The target was a DUF4258 domain-containing protein from Burkholderiales, possibly a single domain of the full protein, and the binder was a 79-residue minibinder.

Target sequence: MSQPTPIPLNDANMLRIIRELAQEPANVFVKKHARMRMKERSITLAQVVTCLRRGSIDEHAHESTGGDWRCTLRYQQAGDLVRVAAAIEKDESGQWIAVVTVF

Starting binder sequence: SEIVSVVYSKEMLRQALPILERINRENGNELYFLLEITIRQTLADAEDSDEEEVEVEVSGEDAELLEELIAKVVEKQQQ

Here is the predicted structure of the unmutated complex.
């Protein structure tokens, strides 16, 4: 028997899922490399969360080698540009956002 | 904003997290939103470590909130 067809990977679906997930703190994980980059660039966690919630696609949604969906989001306010490389990771229990790096 | 680093036991943070989750859910407080992300991530990073303590990096304001939360955990342990 075949599995149901999953939601198609495109920018609109990825943005919708990211914005939904970013409403709950349990769904947002900032990886160690991204935290290091945040320090280097003086990017705050608040700026990262704002980018997840209100950012636009900077690099198109795609599937990584490991099968996770990945994109880059951007958000600019008052000359401050933040770019967030985000992945949607999942297991049988659910999905979450992994912030892989920041620019 | 100034980032500070504070050391806590992993067990203390494990006990604090469900209390913080409840506070966030009950009050919709955006300030606790970031603190919960930070504590959850700190514990996840430390899951495979044998070390009993972890370093938590937070803003000065969140450091004050964390101190208050830990005080509640300590208070419950004494009951």
């Amino acid at each position: 028997m075949s599995q149901p067809t999953p939601i198609p990977l495109n920018d609109a679906n990825m943005l919708r899922i990211i914005r939904e997930l970013a409403q709950e703190p349990a769904n947002v994980f900032v990886k160690k490399h991204a935290r290091m980059r945040m320090k280097e660039r003086s990017i705050t966690l608040a700026q990262v969360v704002t980018c997840l919630r209100r950012g636009s696609i900077d690099e198109h949604a795609h599937e990584s080698t490991g099968g996770d969906w990945r994109c880059t989001l951007r958000y600019q306010q008052a000359g401050d540009l933040v770019r967030v490389a985000a992945a949607i990771e999942k297991d049988e229990s659910g999905q979450w956002i992994a912030v892989v790096t920041v620019f | 904003s100034e980032i500070v680093s504070v050391v806590y036991s992993k067990e203390m943070l494990r006990q604090a997290l469900p209390i913080l989750e409840r506070i966030n859910r009950e009050n919709g407080n955006e300030l606790y939103f970031l603190l919960e992300i930070t504590i959850r991530q700190t514990l996840a990073d430390a899951e495979d470590s044998d070390e009993e303590e972890v370093e938590v990096e937070v803003s000065g304001e969140d450091a004050e909130l964390l101190e208050e939360l830990i005080a509640k955990v300590v208070e419950k342990q004494q009951q």

The site joined a nonpolar helical surface on the target (L45, A46 and V49) to a loop (E24 to A26) and a strand (V28 to V30), with the basic residues R35, K39 and R53 around it. The binder met this site mainly with its second helix, assisted by its second strand. All structures described here, and every gain, loss or lack of change, were computed rather than measured. Each mutant was made from the best design so far, the current lead, and compared with it.

The substitution E36→W, in the binder's second helix, came out behind in the prediction. The glutamate had rested against target P25, and the tryptophan reached A26 as well. However, binder R40 lost its contact with target A26, and binder Q41 no longer lay against target V30. The bulky ring may have gained its extra surface at its neighbours' expense.

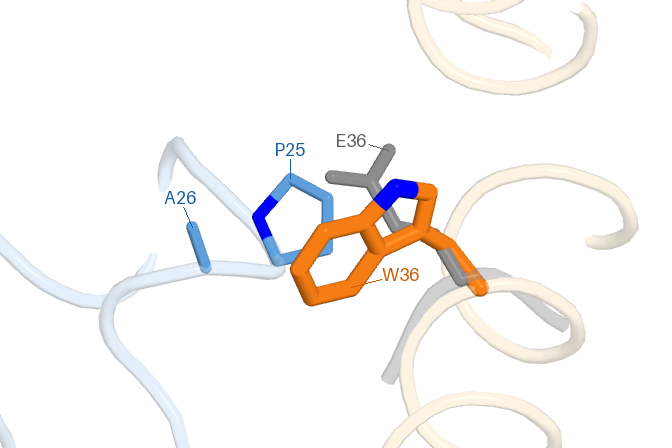
E36→W beside target P25 and A26, with the old side chain in gray, the new one in orange and target residues in blue. These views use one predicted model apiece and draw its polar contacts as dashes; the text goes by what most predictions agree on, which may be fewer bonds.

Combining F33→W with E57→Y decreased predicted affinity sharply. Binder F33, in the second helix, had lain among target Q23, E24, P25, V49 and R53. Tryptophan added A22 and a hydrogen bond to the Q23 backbone, but gave up R53. On the second strand, tyrosine replaced the salt bridge to target K39 with a hydrogen bond and nonpolar contact. Either change could have been responsible.

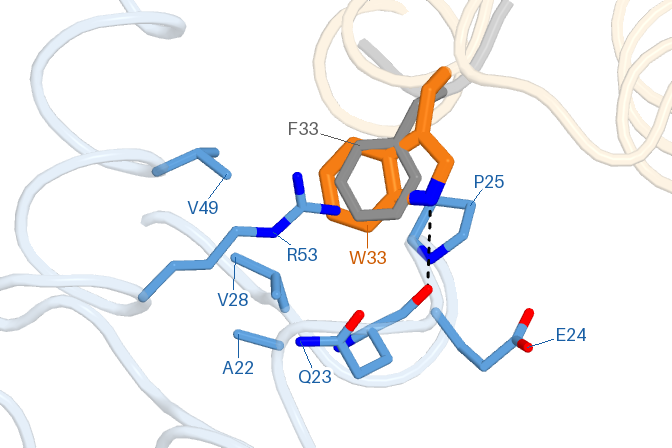
F33→W among target A22, Q23, E24, P25, V49 and R53.

The pair E36→D and I37→P was predicted to be severely damaging. Binder I37 had fitted against target P25, V28 and L45, next to the contact between E36 and P25, but the mutant could not be placed reliably on the target. Proline lacks the amide hydrogen that a helix needs, so distortion of the binding helix was a plausible cause, although the aspartate may have contributed.

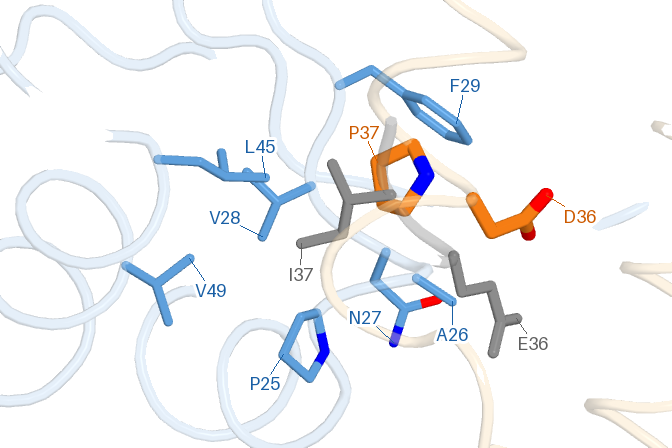
I37→P and E36→D near target P25, V28 and L45.

With A44→R, predicted affinity increased. The alanine, further along the second helix, had made no lasting contact, whereas the arginine lay against target F29. Its long aliphatic stem and flat guanidinium group both suit an aromatic surface, and the gain probably came from covering a ring that alanine could not reach. This mutant became the current lead.

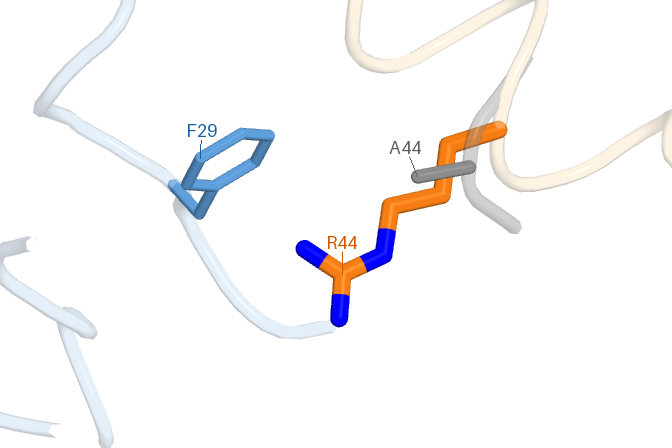
A44→R next to target F29.

A mutant carrying L34→F and R40→Y was a much poorer predicted binder. At position 34 of the binding helix, phenylalanine touched the same target residues as leucine had: L45, A46 and V49. At position 40, arginine had spanned target A26 and F29, while tyrosine kept only F29. The lost contact or an awkward fit of either ring might have accounted for the decline.

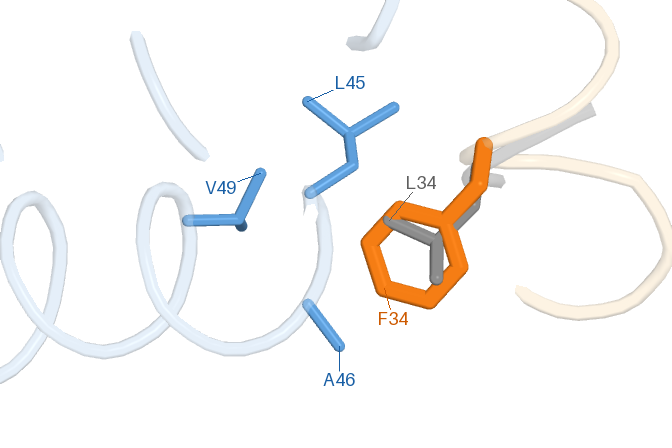
L34→F against target L45, A46 and V49.

For D45→E together with E57→K, the predicted effect was negative. The longer acid at helix position 45 preserved the salt bridge to target R35. Lysine at 57, however, lost the bridge to target K39, and binder N29 lost a hydrogen bond to the backbone of target Q23. Putting a positive charge near K39 seemed the likelier fault, though it was not tested alone.

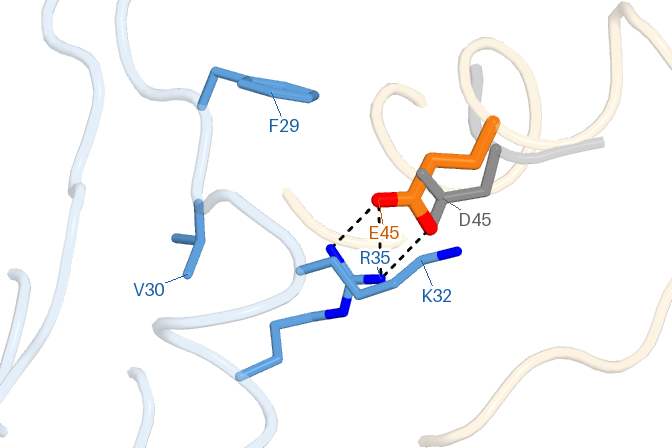
D45→E with target F29, V30, K32 and R35.

L34→D with Q41→G came out far behind in the prediction. Binder L34 had covered the target's nonpolar helical patch, and binder Q41 had hydrogen-bonded to the backbone of target V30 while leaning on R35. No dependable binding mode emerged for the mutant. Aspartate brought charge to a greasy surface, and glycine removed a bonding side chain while favouring helix less, so both were plausible liabilities.

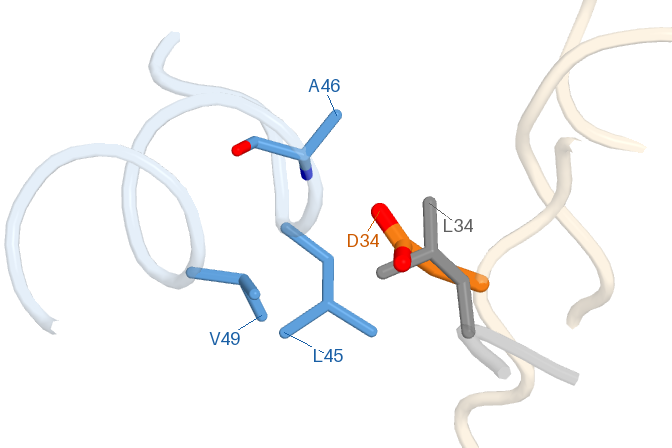
L34→D near target L45, A46 and V49, with the mutant superimposed on the lead's pose.

Predicted affinity also fell steeply with L34→V and E57→L. The shorter valine retained target L45 and A46 but no longer reached V49, and leucine at 57 only grazed target K39, with which it could form no salt bridge. A new bridge from binder E30 to target R53 evidently did not compensate. The two losses could not be weighed separately.

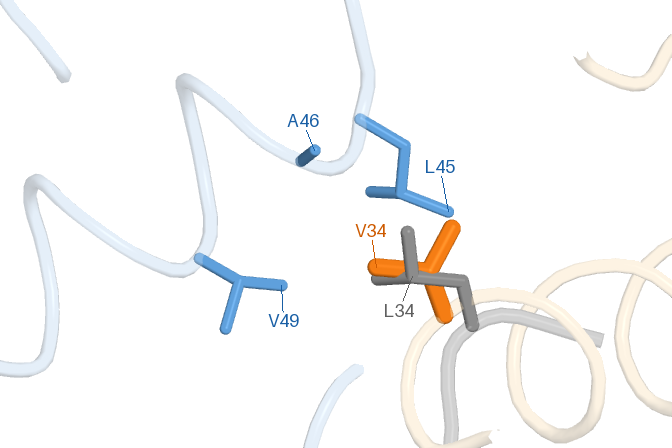
L34→V facing target L45, A46 and V49.

On its own, L34→E was predicted to be highly damaging. Where leucine had sat against target L45, A46 and V49, the glutamate left the whole binder without a well-defined placement. A carboxylate is costly to strip of water, and these side chains offer it no polar partner. The result suggested that this position needed to remain nonpolar.

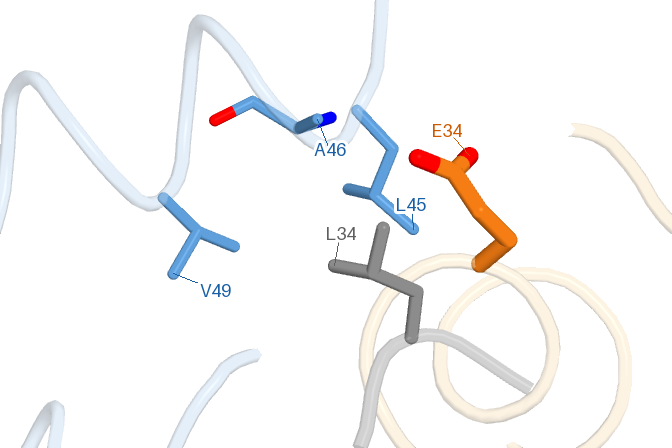
L34→E near target L45, A46 and V49, with the mutant overlaid on the lead's pose.

The double mutant E36→W and Q41→W was a poorer predicted binder. Tryptophan 36 again covered target P25 and A26. Tryptophan 41 spread over target F29, V30, R35 and L45 but gave up the hydrogen bond to the V30 backbone, and binder N29 lost its hold on target Q23, E24 and P25. Since E36→W had already been unfavourable alone, the part played by position 41 remained uncertain.

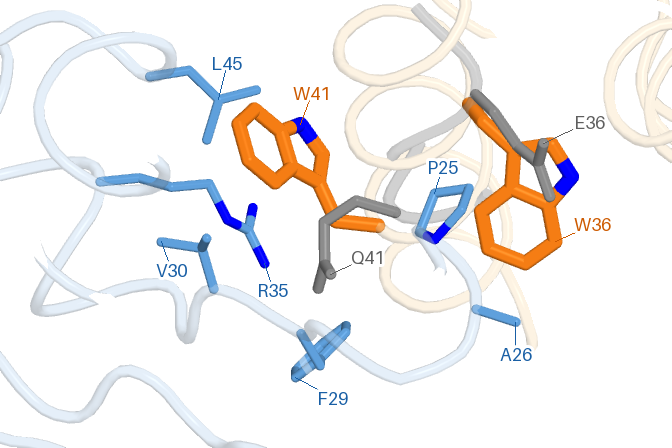
Q41→W and E36→W with target P25, A26, F29, V30, R35 and L45.

F33→V with Q41→F decreased predicted affinity. Of the broad cradle that had held binder F33, valine touched only target P25. Phenylalanine at 41 met target F29, V30 and R35, but its side chain could not hydrogen-bond to the strand. Binder N29 gained contacts with target E24 and R53, apparently too little to make up the difference.

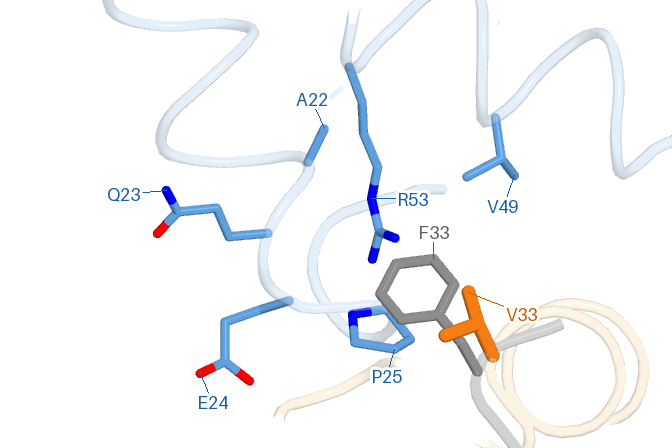
F33→V among target Q23, E24, P25, V49 and R53.

The conservative substitution F33→Y came out behind in the prediction. Tyrosine kept target E24, P25, V49 and R53, exchanged Q23 for A22 and hydrogen-bonded to the A22 backbone. Binder E30 also paired with target R53. These contacts did not readily explain the decline, though accommodating the hydroxyl may have cost more than its bond returned.

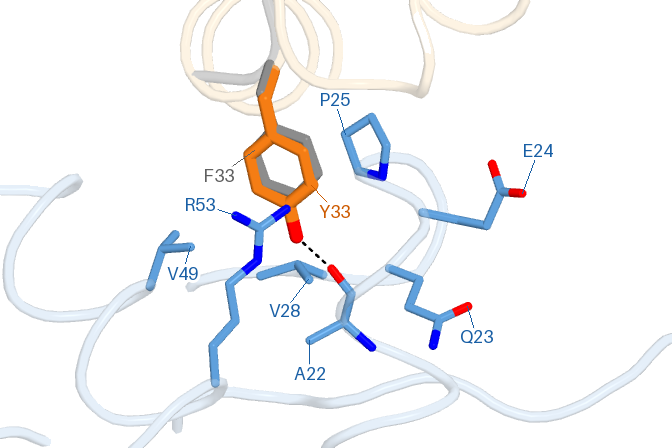
F33→Y with target A22, Q23, E24, P25, V49 and R53.

The predicted effect of F33→L was negative as well. Like valine, leucine retained only target P25, and binder N29 lost its contacts with target Q23, E24 and P25. Being nonpolar was apparently insufficient here, where the flat phenyl ring could bridge the target's loop and helices.

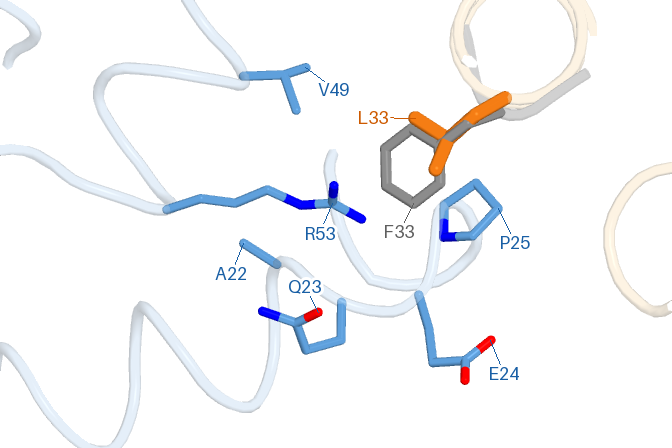
F33→L beside target Q23, E24, P25, V49 and R53.

Q41→N together with S59→E was predicted to be advantageous. The shorter amide left target R35, lay against F29 and hydrogen-bonded to the backbone of V28 as well as V30. On the binder's second strand, where serine had made no stable contact, glutamate met target T44 and hydrogen-bonded to the L45 backbone. Binder R44 additionally reached target W96, while binder N29 let go of target Q23, E24 and P25. Both new side chains probably satisfied exposed backbone groups, but neither could be credited alone. The pair joined R44 in the new lead.

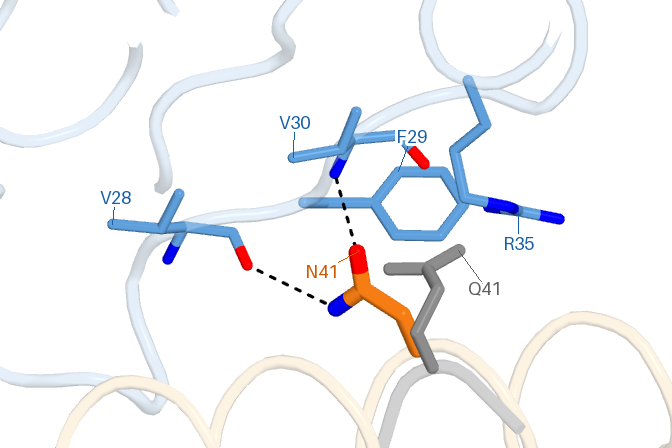
Q41→N alongside target V28, F29, V30 and R35.

M12→T left predicted affinity essentially unchanged. Neither side chain at this position in the binder's first helix made a persistent contact with the target, which was consistent with the neutral result. The substitution was not carried forward.

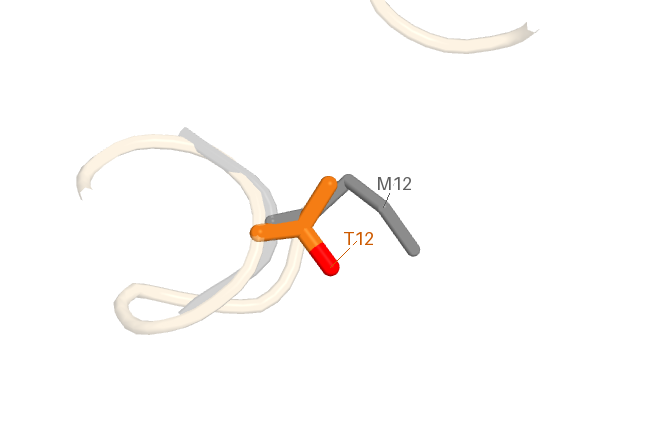
M12→T, with no target residue close enough to be drawn.

The mutant with N41→Q and R44→E came out behind in the prediction. Glutamine kept the bond to the backbone of target V30 and gained one to R35, but lost the bond to V28. Glutamate at 44 still touched target F29 but not W96, and binder R40 picked up a contact with F29. The result fitted a preference for asparagine and arginine along this stretch, without showing which mattered more.

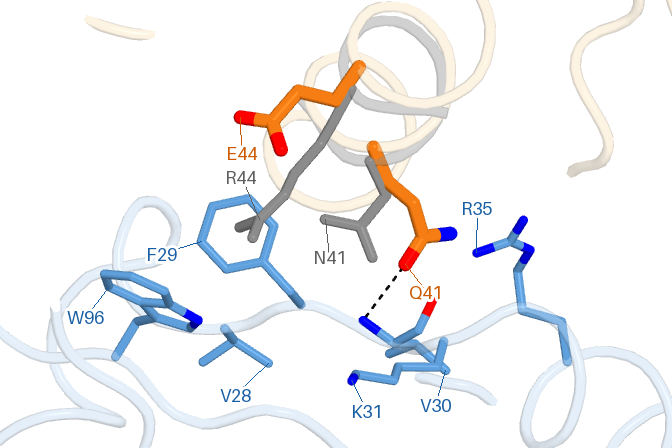
N41→Q and R44→E with target V28, F29, V30, R35 and W96.

R40→L was predicted to be tolerated, with no clear gain. Arginine had rested on target A26, and leucine covered both A26 and P25. A positive charge therefore seemed unnecessary at this helical position, provided that the side chain lay against the loop. The lead retained its arginine.

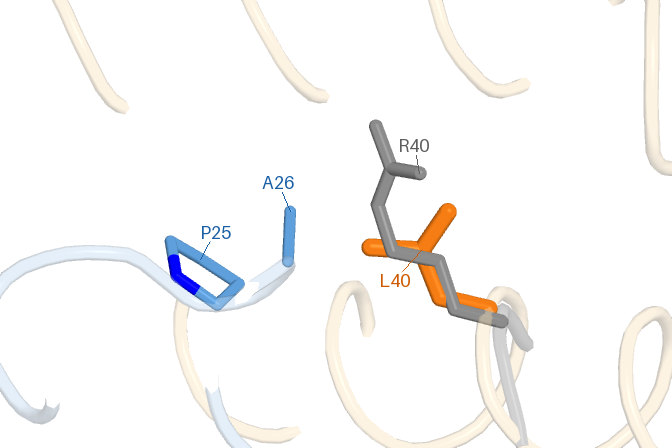
R40→L against target P25 and A26.

With R40→K, predicted affinity decreased greatly. Lysine preserved the charge but scarcely brushed target A26, and binder R44 lost target W96. Together with the leucine result, this suggested that fit against the loop mattered more than charge, although the modest contact changes did not fully explain so large a drop.

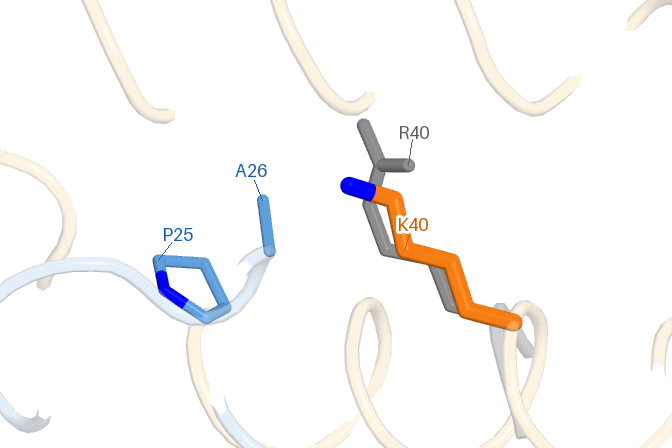
R40→K beside target P25 and A26.

The best design overall carried A44→R, Q41→N and S59→E. It was a far better predicted binder than the starting design, and its interface was modelled with confidence.

Final binder sequence: SEIVSVVYSKEMLRQALPILERINRENGNELYFLLEITIRNTLRDAEDSDEEEVEVEVEGEDAELLEELIAKVVEKQQQ

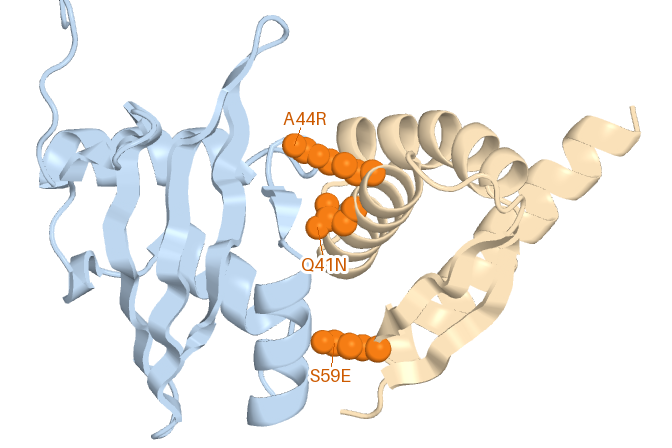
The final complex, with the target in pale blue, the binder in pale orange and the side chains that differ from the start as orange spheres.

For this target, the predictions favoured a nonpolar core on an intact second helix: binder F33 between target P25, V49 and R53, binder L34 on target L45, A46 and V49, and binder I37 against target P25, V28 and L45. Beside that core, they favoured arginine at 44 over target F29 and W96, and arginine or leucine at 40 against target A26. Asparagine at 41 and glutamate at 59, introduced together, supplied hydrogen bonds to the target backbone at V28, V30 and L45. At the rim, binder E30 and E57 paired with target R53 and K39, and binder D45 lay against target K32. Every mutant that replaced E57 fared worse, though each carried a second substitution.

The clearest things to avoid, according to the predictions, were a negative charge at 34, lysine at 40, tryptophan at 36, and leucine or tyrosine at 33. Proline at 37, resized side chains at 34, and glycine or aromatic rings at 41 were also suspect, on the evidence of double mutants only. Extra bulk did not by itself improve predicted binding, and the designs that advanced kept the core while reaching the aromatic rings and backbone groups around it.